# Minibinder designs against a bacterial DUF985 domain-containing protein

The target was a DUF985 domain-containing protein from bacteria.

Target sequence: MHSTTAKTLIEQLALARHPEGGWFKETYRASDKLAAQALPARFDGDRSASTAIYFLLEAGDISALHRIQSDEVWHFYAGSTLRVHGIFPDGTYQEWKLGANLAAGEQFQAVVPAGCWFGAELAEGDFALVGCTVAPGFDFADFELAQAKQLLACYPQHTELIHRLTRA

Starting binder sequence: NDEYRRAARKRAERMMEMAESWKEEMYEEAEGIENEEFREAAKENIYDYYQQAKRAIERWLRRALKKAQ

Predicted starting complex, target first:
Amino acid sequence: MHSTTAKTLIEQLALARHPEGGWFKETYRASDKLAAQALPARFDGDRSASTAIYFLLEAGDISALHRIQSDEVWHFYAGSTLRVHGIFPDGTYQEWKLGANLAAGEQFQAVVPAGCWFGAELAEGDFALVGCTVAPGFDFADFELAQAKQLLACYPQHTELIHRLTRA
Amino acid sequence: NDEYRRAARKRAERMMEMAESWKEEMYEEAEGIENEEFREAAKENIYDYYQQAKRAIERWLRRALKKAQ
């Protein structure tokens, strides 16, 4: 039996490093388009109906705080517990623990709502592999990487989290 | 106005520079993959993502310049 490792998964799934951190590959982009006129006003143009990626995070790496204009569903596939951290627009904090140990409060799926600042880190272990589904589909026009100074001004109650999950 | 349009072009230029730098870095990493089939798949993934980013930056700039008319 072949042992699964992060390196093997990165190579065999053809993952690339994401600018926010971690490794990813877009595996699906719907050919159906949602016209801008049919979308909420916060969208600045047409979007694919849906997109999906693989996402892999290794020990010591983070997915830096970011937000998008669509809900993002995280699906646990393999590895260690992955902590997803959210700061809602009103400043409320939410944590989702992705993993297979339901008795410990882990879950296979988590929904991060549109407009939430979110990031991720491993709780422990070597890596976690998840899927992320975005609908309306991902577009760079919606992507916003957090700047620590901006978030600290808005959410000073989350100072430690912001420093831990930003890259500047 | 002209100041707004200049700022929009500079922002788009910085975003493009970041996308180019990311693409080049990822291609260097992909060259280290021993299996040829996996290496080519990784390069294709990198190129596809870069193209998506480029198109999004161009769309954003076009809208920003139209808004400033």

All structures and outcomes here were computed, not measured, and changes in binding reflect how a structure prediction model judged each design's interface.

## E25Y/N45I/A53G

E25Y/N45I/A53G ranked lower than the starting binder, which remained the reference. Binder N45, on helix 2, had hydrogen-bonded to the backbone of target A14 and F24, something an isoleucine side chain cannot do. Glycine removed the methyl group that binder A53 rested on target F140, while binder E25 had no consistent partner. The design could not be placed reliably, leaving its new contacts unknown.

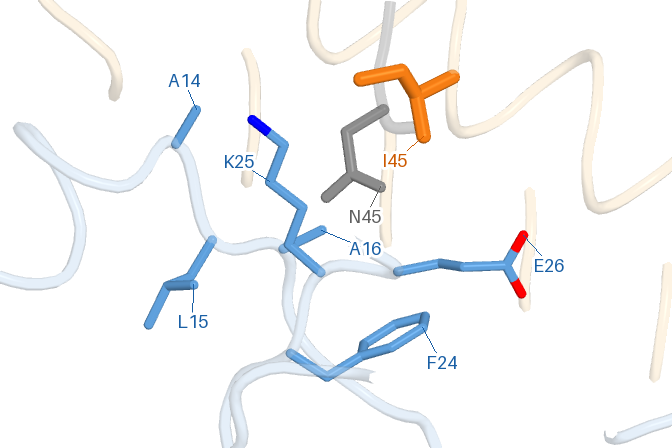
N45I near target A14, F24 and K25, with the old side chain gray, the new one orange and target residues blue. In every panel, a dashed line is a polar contact in that particular model; the text follows the consensus of the predictions, so the two can differ.

## I33T/F38M/R63M

I33T/F38M/R63M was expected to hurt, and its position on the target was uncertain. Binder loop residue I33 had leaned on target E11, and F38, on helix 2, on both E11 and Q12. The replacements made this patch more polar and removed its ring. Methionine also gave up the charge behind binder R63's salt bridge to target D44.

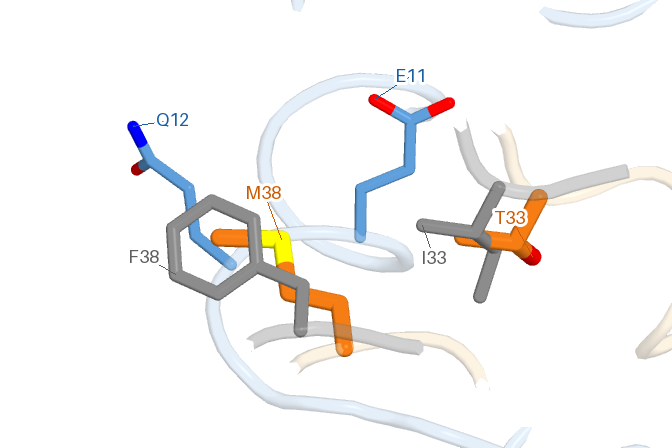
F38M and I33T beside target E11 and Q12.

## A42K/D48N

A42K/D48N ranked far higher and became the reference. On helix 2, binder A42 had only grazed target A14, whereas the longer lysine lay against it. Neither D48 nor N48 of the binder had a consistent contact, but removing a negative charge may have suited a surface carrying target E26. The two contributions could not be separated.

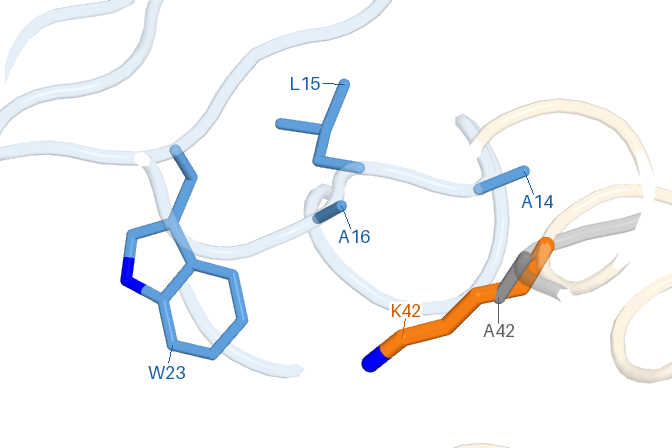
A42K with target A14, L15, A16 and W23.

## W22M/R63N

With W22M/R63N, predicted binding was much worse, and the binder sat differently. Its W22, on helix 1, had covered target A16 and P19 and hydrogen-bonded to the R17 backbone; M22 met target F140 instead. Binder N63 lost the D44 salt bridge and merely brushed target Q147. Methionine has neither tryptophan's flat face nor its hydrogen-bond donor, which may explain the shift.

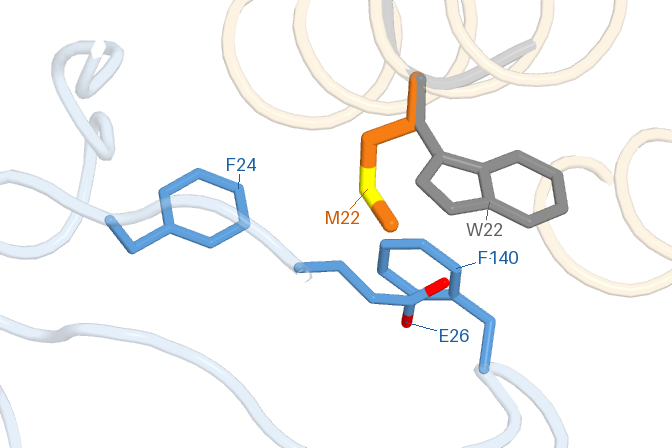
W22M near target F24, E26 and F140, with the old binder laid onto the new pose.

## M26Q/K42M

M26Q/K42M fell far below the reference. On helix 1, binder Q26 kept methionine's contact with target R17 and added a hydrogen bond to its backbone, but no longer met A16. Binder M42 still lay against target A14. These modest changes did not explain the drop, although the lysine's charge may have mattered.

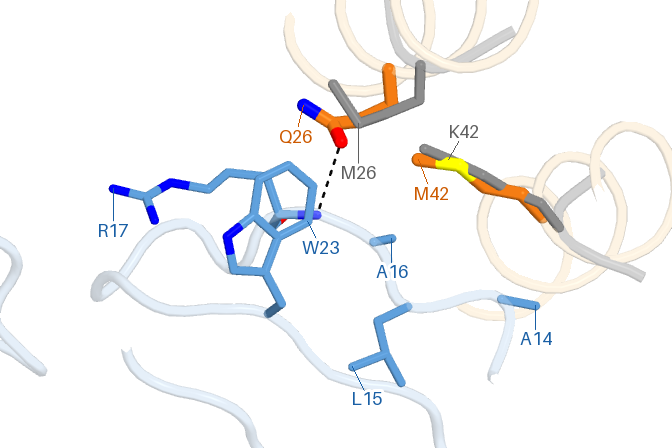
K42M and M26Q around target A14, A16 and R17.

## F38L/Q52R/A56I

F38L/Q52R/A56I was predicted to bind much worse, with no dependable placement. On helix 2, binder Q52 had hydrogen-bonded to both target E26 and R29, a pair of opposite charges that suits a neutral amide; arginine could complement only the first. Isoleucine added bulk where binder A56 met target F140, and leucine removed the ring beside target E11 and Q12.

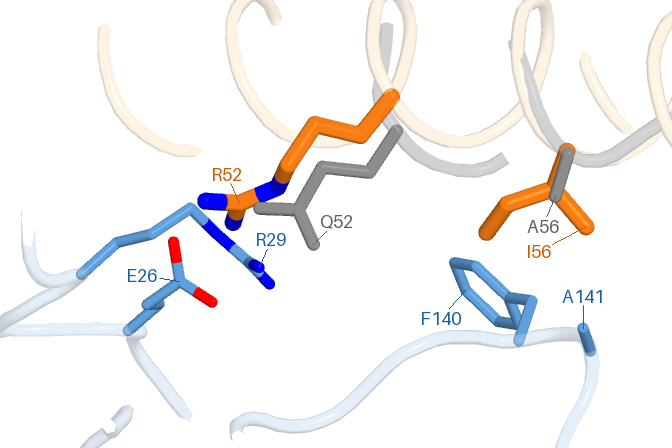
Q52R and A56I near target E26, R29 and F140, with the variant laid onto the earlier design's pose.

## A56M/R59H

A56M/R59H was expected to hurt considerably. Binder M56 still touched target F140, but H59, further along helix 2, lost arginine's salt bridge to target D139 and only skimmed D44. Histidine is shorter and mostly uncharged, so the missing ion pair was a plausible cause, as was extra bulk at position 56.

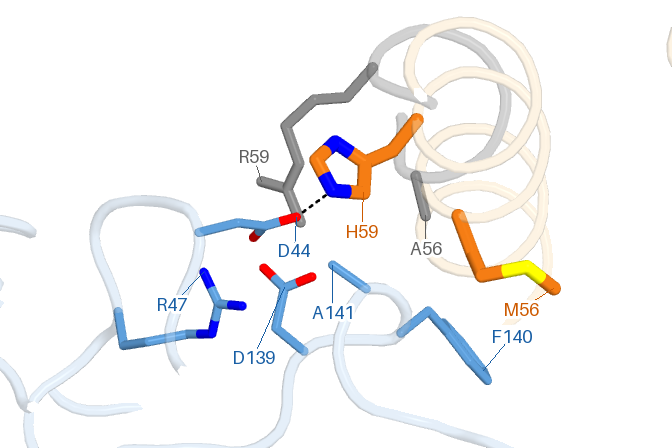
A56M and R59H with target D44, D139 and F140.

## M26W/F38L/K42N

M26W/F38L/K42N ranked much lower, and its binding mode was unresolved. Tryptophan put a large ring where binder M26 had fitted against target A16 and R17. The other replacements removed the binder's ring by target E11 and Q12 and shortened and neutralized the side chain over A14, perhaps weakening one continuous stretch of interface.

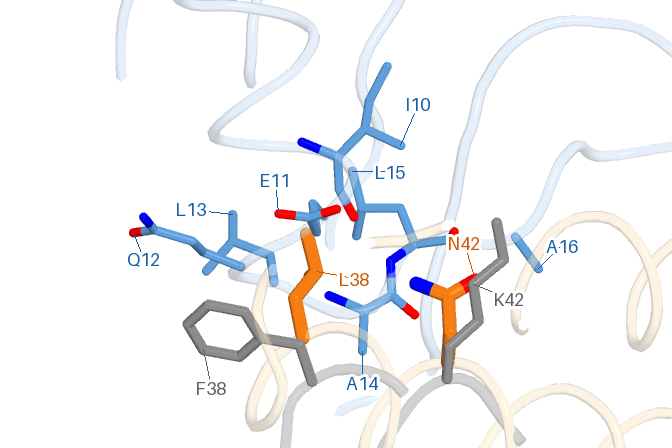
K42N and F38L along target I10 to A16, with the variant laid onto the earlier design's pose.

## F38E/A53V/R59K

Predicted binding worsened sharply with F38E/A53V/R59K, for which no trustworthy arrangement emerged. Glutamate replaced the binder's ring with an acid next to target E11, inviting repulsion. Valine enlarged the side chain facing target F140, and lysine kept the charge that had paired with target D139 but shortened its reach.

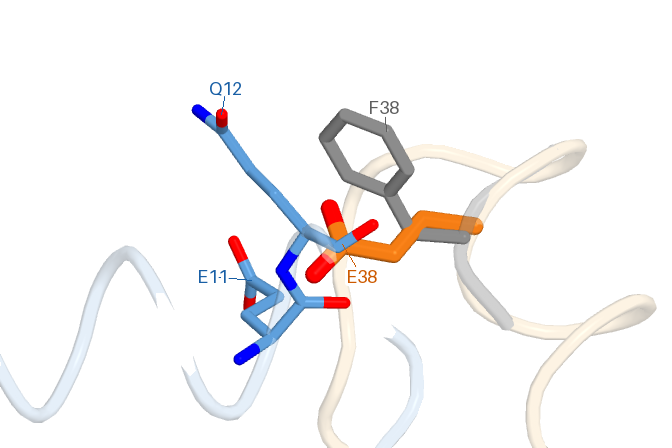
F38E by target E11 and Q12, with the variant laid onto the earlier design's pose.

## E29K/Y49L/R59Q

E29K/Y49L/R59Q ranked far lower and could not be docked with confidence. Binder Y49, on helix 2, had bridged target P19, F24 and F140, a cluster of rings that leucine would probably fill less well. Glutamine could not form a salt bridge with target D139. Binder E29, on helix 1, had made only slight contact with target W23.

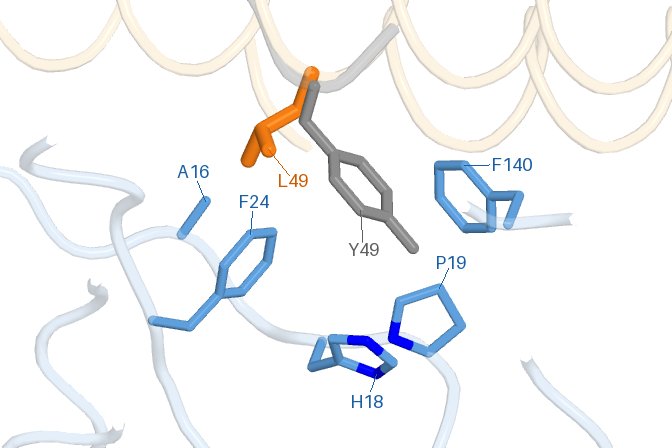
Y49L among target P19, F24 and F140, with the variant laid onto the earlier design's pose.

## A41L/N45I

A41L/N45I was expected to do substantial harm, and the complex was poorly defined. On helix 2, binder A41 had just reached target A14, and leucine may have been too large there. Isoleucine again removed the amide through which binder N45 held the backbone of target A14 and F24.

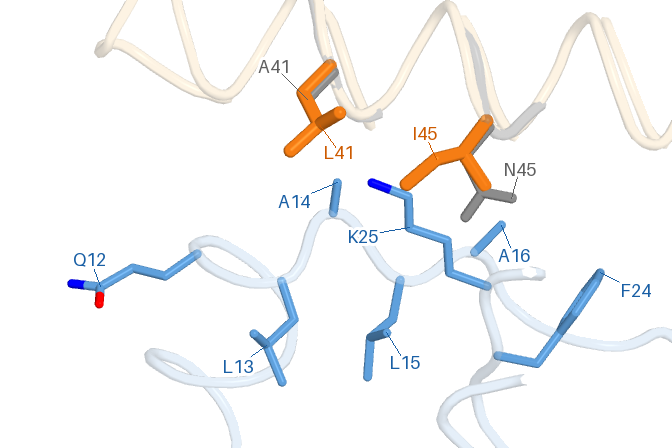
N45I and A41L near target A14, F24 and K25, with the variant laid onto the earlier design's pose.

## W22E/I46L

W22E/I46L was predicted to bind far worse and lacked a settled position. Glutamate put a charge where the binder's tryptophan had covered nonpolar target A16 and P19, and could not donate a hydrogen bond to the R17 backbone. The helix 2 replacement looked milder, since binder I46 had hardly met target A16.

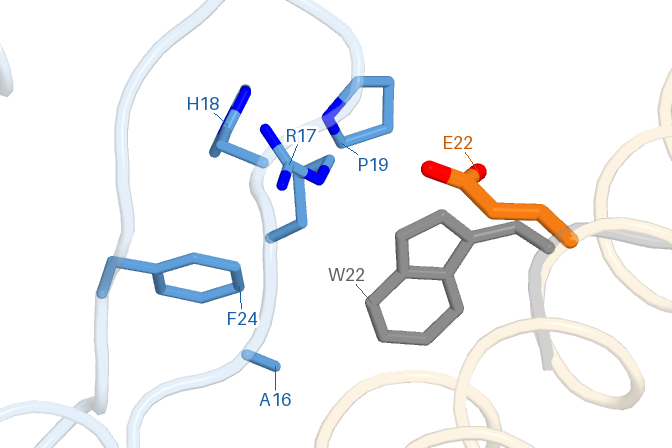
W22E by target A16, R17 and P19, with the variant laid onto the earlier design's pose.

## N48Q/Q52K/R63K

N48Q/Q52K/R63K dropped well down the ranking, and its contacts could not be established. Lysine at binder position 52 could not accept a hydrogen bond from target R29 and might have repelled it. The other replacements were conservative, lengthening the binder's unpartnered N48 and keeping the positive charge that had faced target D44.

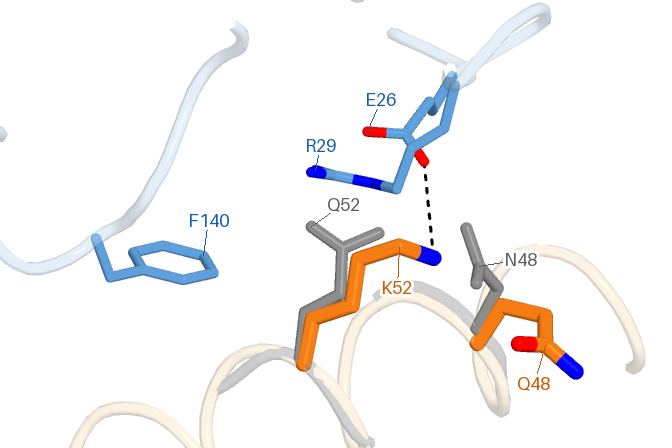
Q52K and N48Q with target E26, R29 and F140.

## Q52R/A56L/R59K

Q52R/A56L/R59K ranked much lower. Binder R52 formed a salt bridge with target E26 but sat close to the like charge of R29. Both R52 and L56 touched target F140, while binder A53 lost that contact, suggesting that the larger side chains altered the helix's fit. Binder K59 did not maintain the bridge to target D139.

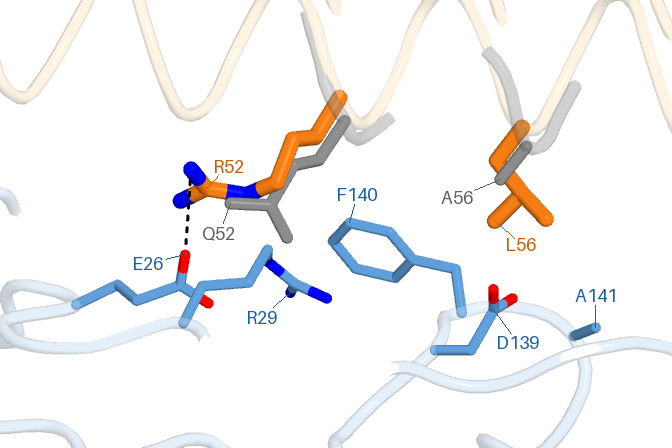
Q52R and A56L near target E26, R29 and F140.

## I33T/R63K

I33T/R63K was predicted to bind worse. Binder T33 lost isoleucine's contact with target E11, and K63 kept the salt bridge to target D44 without arginine's close packing. Binder Y49 gained contact with target H18, including a hydrogen bond, but this apparently did not compensate.

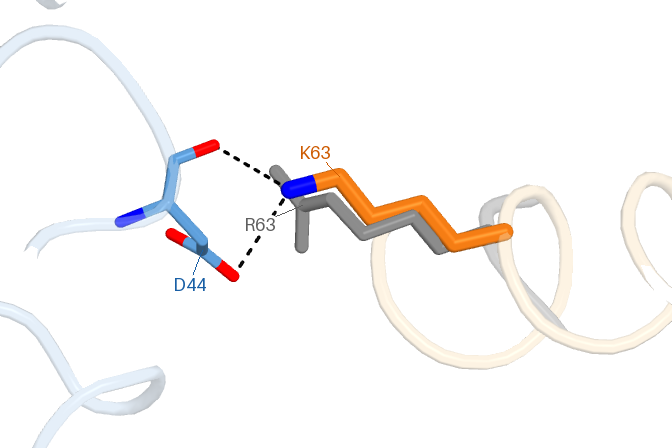
R63K beside target D44.

## A53V/R63Y

A53V/R63Y ranked about level with the reference, which was retained. Binder V53 still rested on target F140, while Y63 had no lasting contact. The salt bridge to target D44 thus seemed dispensable, unless valine had offset its loss.

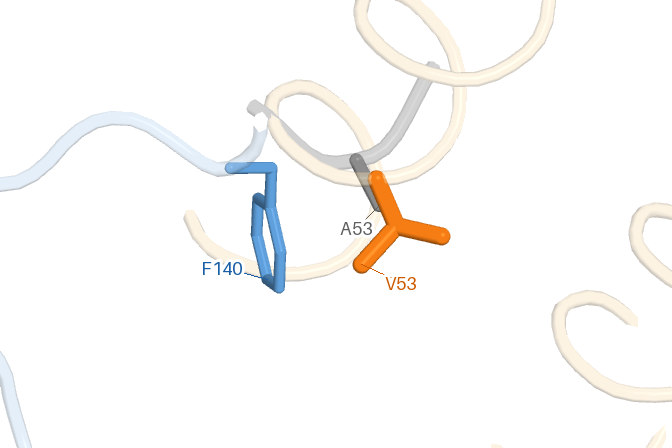
A53V beside target F140.

## F38V/A56N

F38V/A56N was expected to hurt badly, and the binder's location was unclear. Valine offered much less surface to target E11 and Q12 than phenylalanine had. Asparagine brought a polar group to the binder's contact with target F140, and it also favors helices less than alanine does.

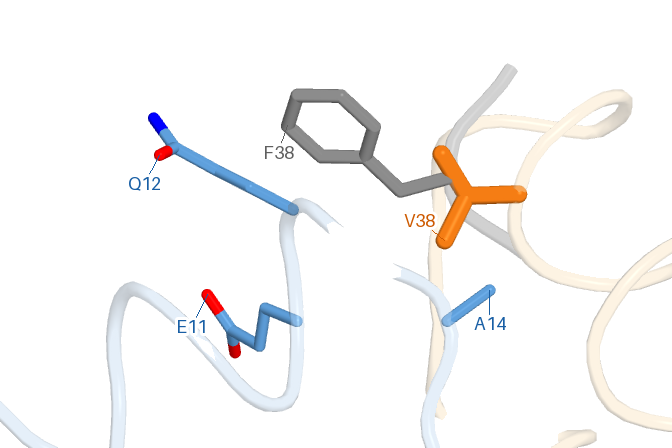
F38V with target E11, Q12 and A14.

## N45Y/Y49M/Q52E

N45Y/Y49M/Q52E ranked far lower, with no reliable model of the complex. The replacements ran along successive turns of binder helix 2. A bulky ring replaced the amide bonded to the target backbone, a flexible chain replaced the ring among target P19, F24 and F140, and an acid was introduced near target E26.

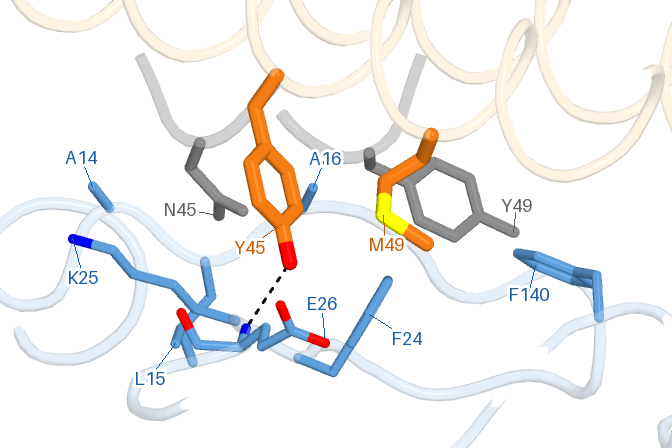
N45Y and Y49M near target A14, F24 and F140.

## M26Q/F38Y/A53K

M26Q/F38Y/A53K was predicted to bind better and became the reference. Binder Q26 again hydrogen-bonded to the backbone of target R17, and Y38 preserved the ring against target E11 and Q12. Binder K53 lay against target F140, presumably through its hydrocarbon stem. No single replacement could be credited, but M26Q's presence here pointed toward K42M as the likelier cause of the earlier M26Q/K42M loss.

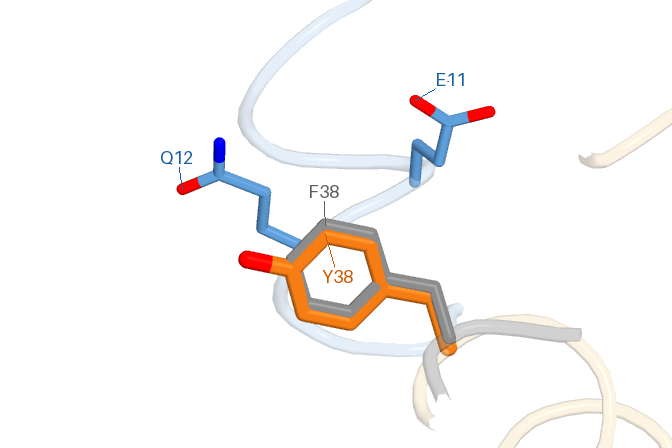
F38Y beside target E11 and Q12.

## M26Q/F38Y/A42K/D48N/A53K

The best design overall carried these five replacements and ranked far higher than the start. Its interface was predicted with confidence and included a hydrogen bond from binder N48 to target E26.

Final binder sequence: NDEYRRAARKRAERMMEMAESWKEEQYEEAEGIENEEYREAKKENIYNYYQQKKRAIERWLRRALKKAQ

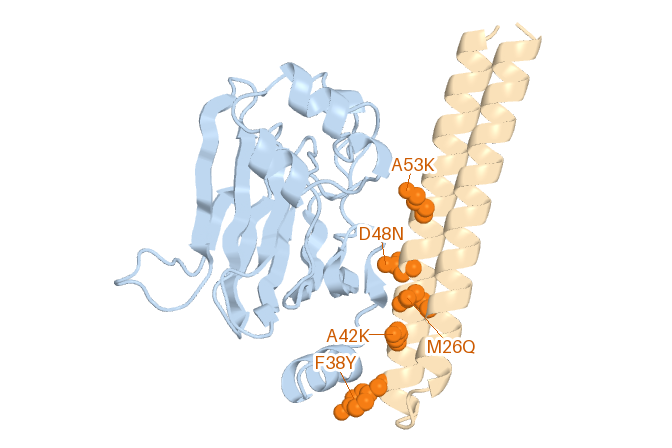
The final complex, with the target pale blue, the binder pale orange and side chains that differ from the start as orange spheres.

## What the predictions favored

Because replacements always came in groups, these preferences were inferences. The predictions favored aromatic binder residues at three sites: W22 over target A16 and P19, Y49 among target P19, F24 and F140, and phenylalanine or tyrosine at 38 against target E11 and Q12, with nonpolar I33 alongside.

Neutral amides suited the polar sites: binder N45 and Q26 for the target backbone, N48 for target E26, and Q52 between target E26 and R29. Lysine was favored at binder position 42, over target A14. Beside target F140, binder position 53 accepted alanine, valine or lysine, whereas every design replacing A56 ranked much lower. So did every design replacing binder R59, the partner of target D139, while R63's bridge to target D44 appeared less important.

The predictions argued against removing the three aromatic rings, placing a hydrophobic side chain at binder position 45 or either charge at 52, enlarging 56, and shortening the arginine at 59.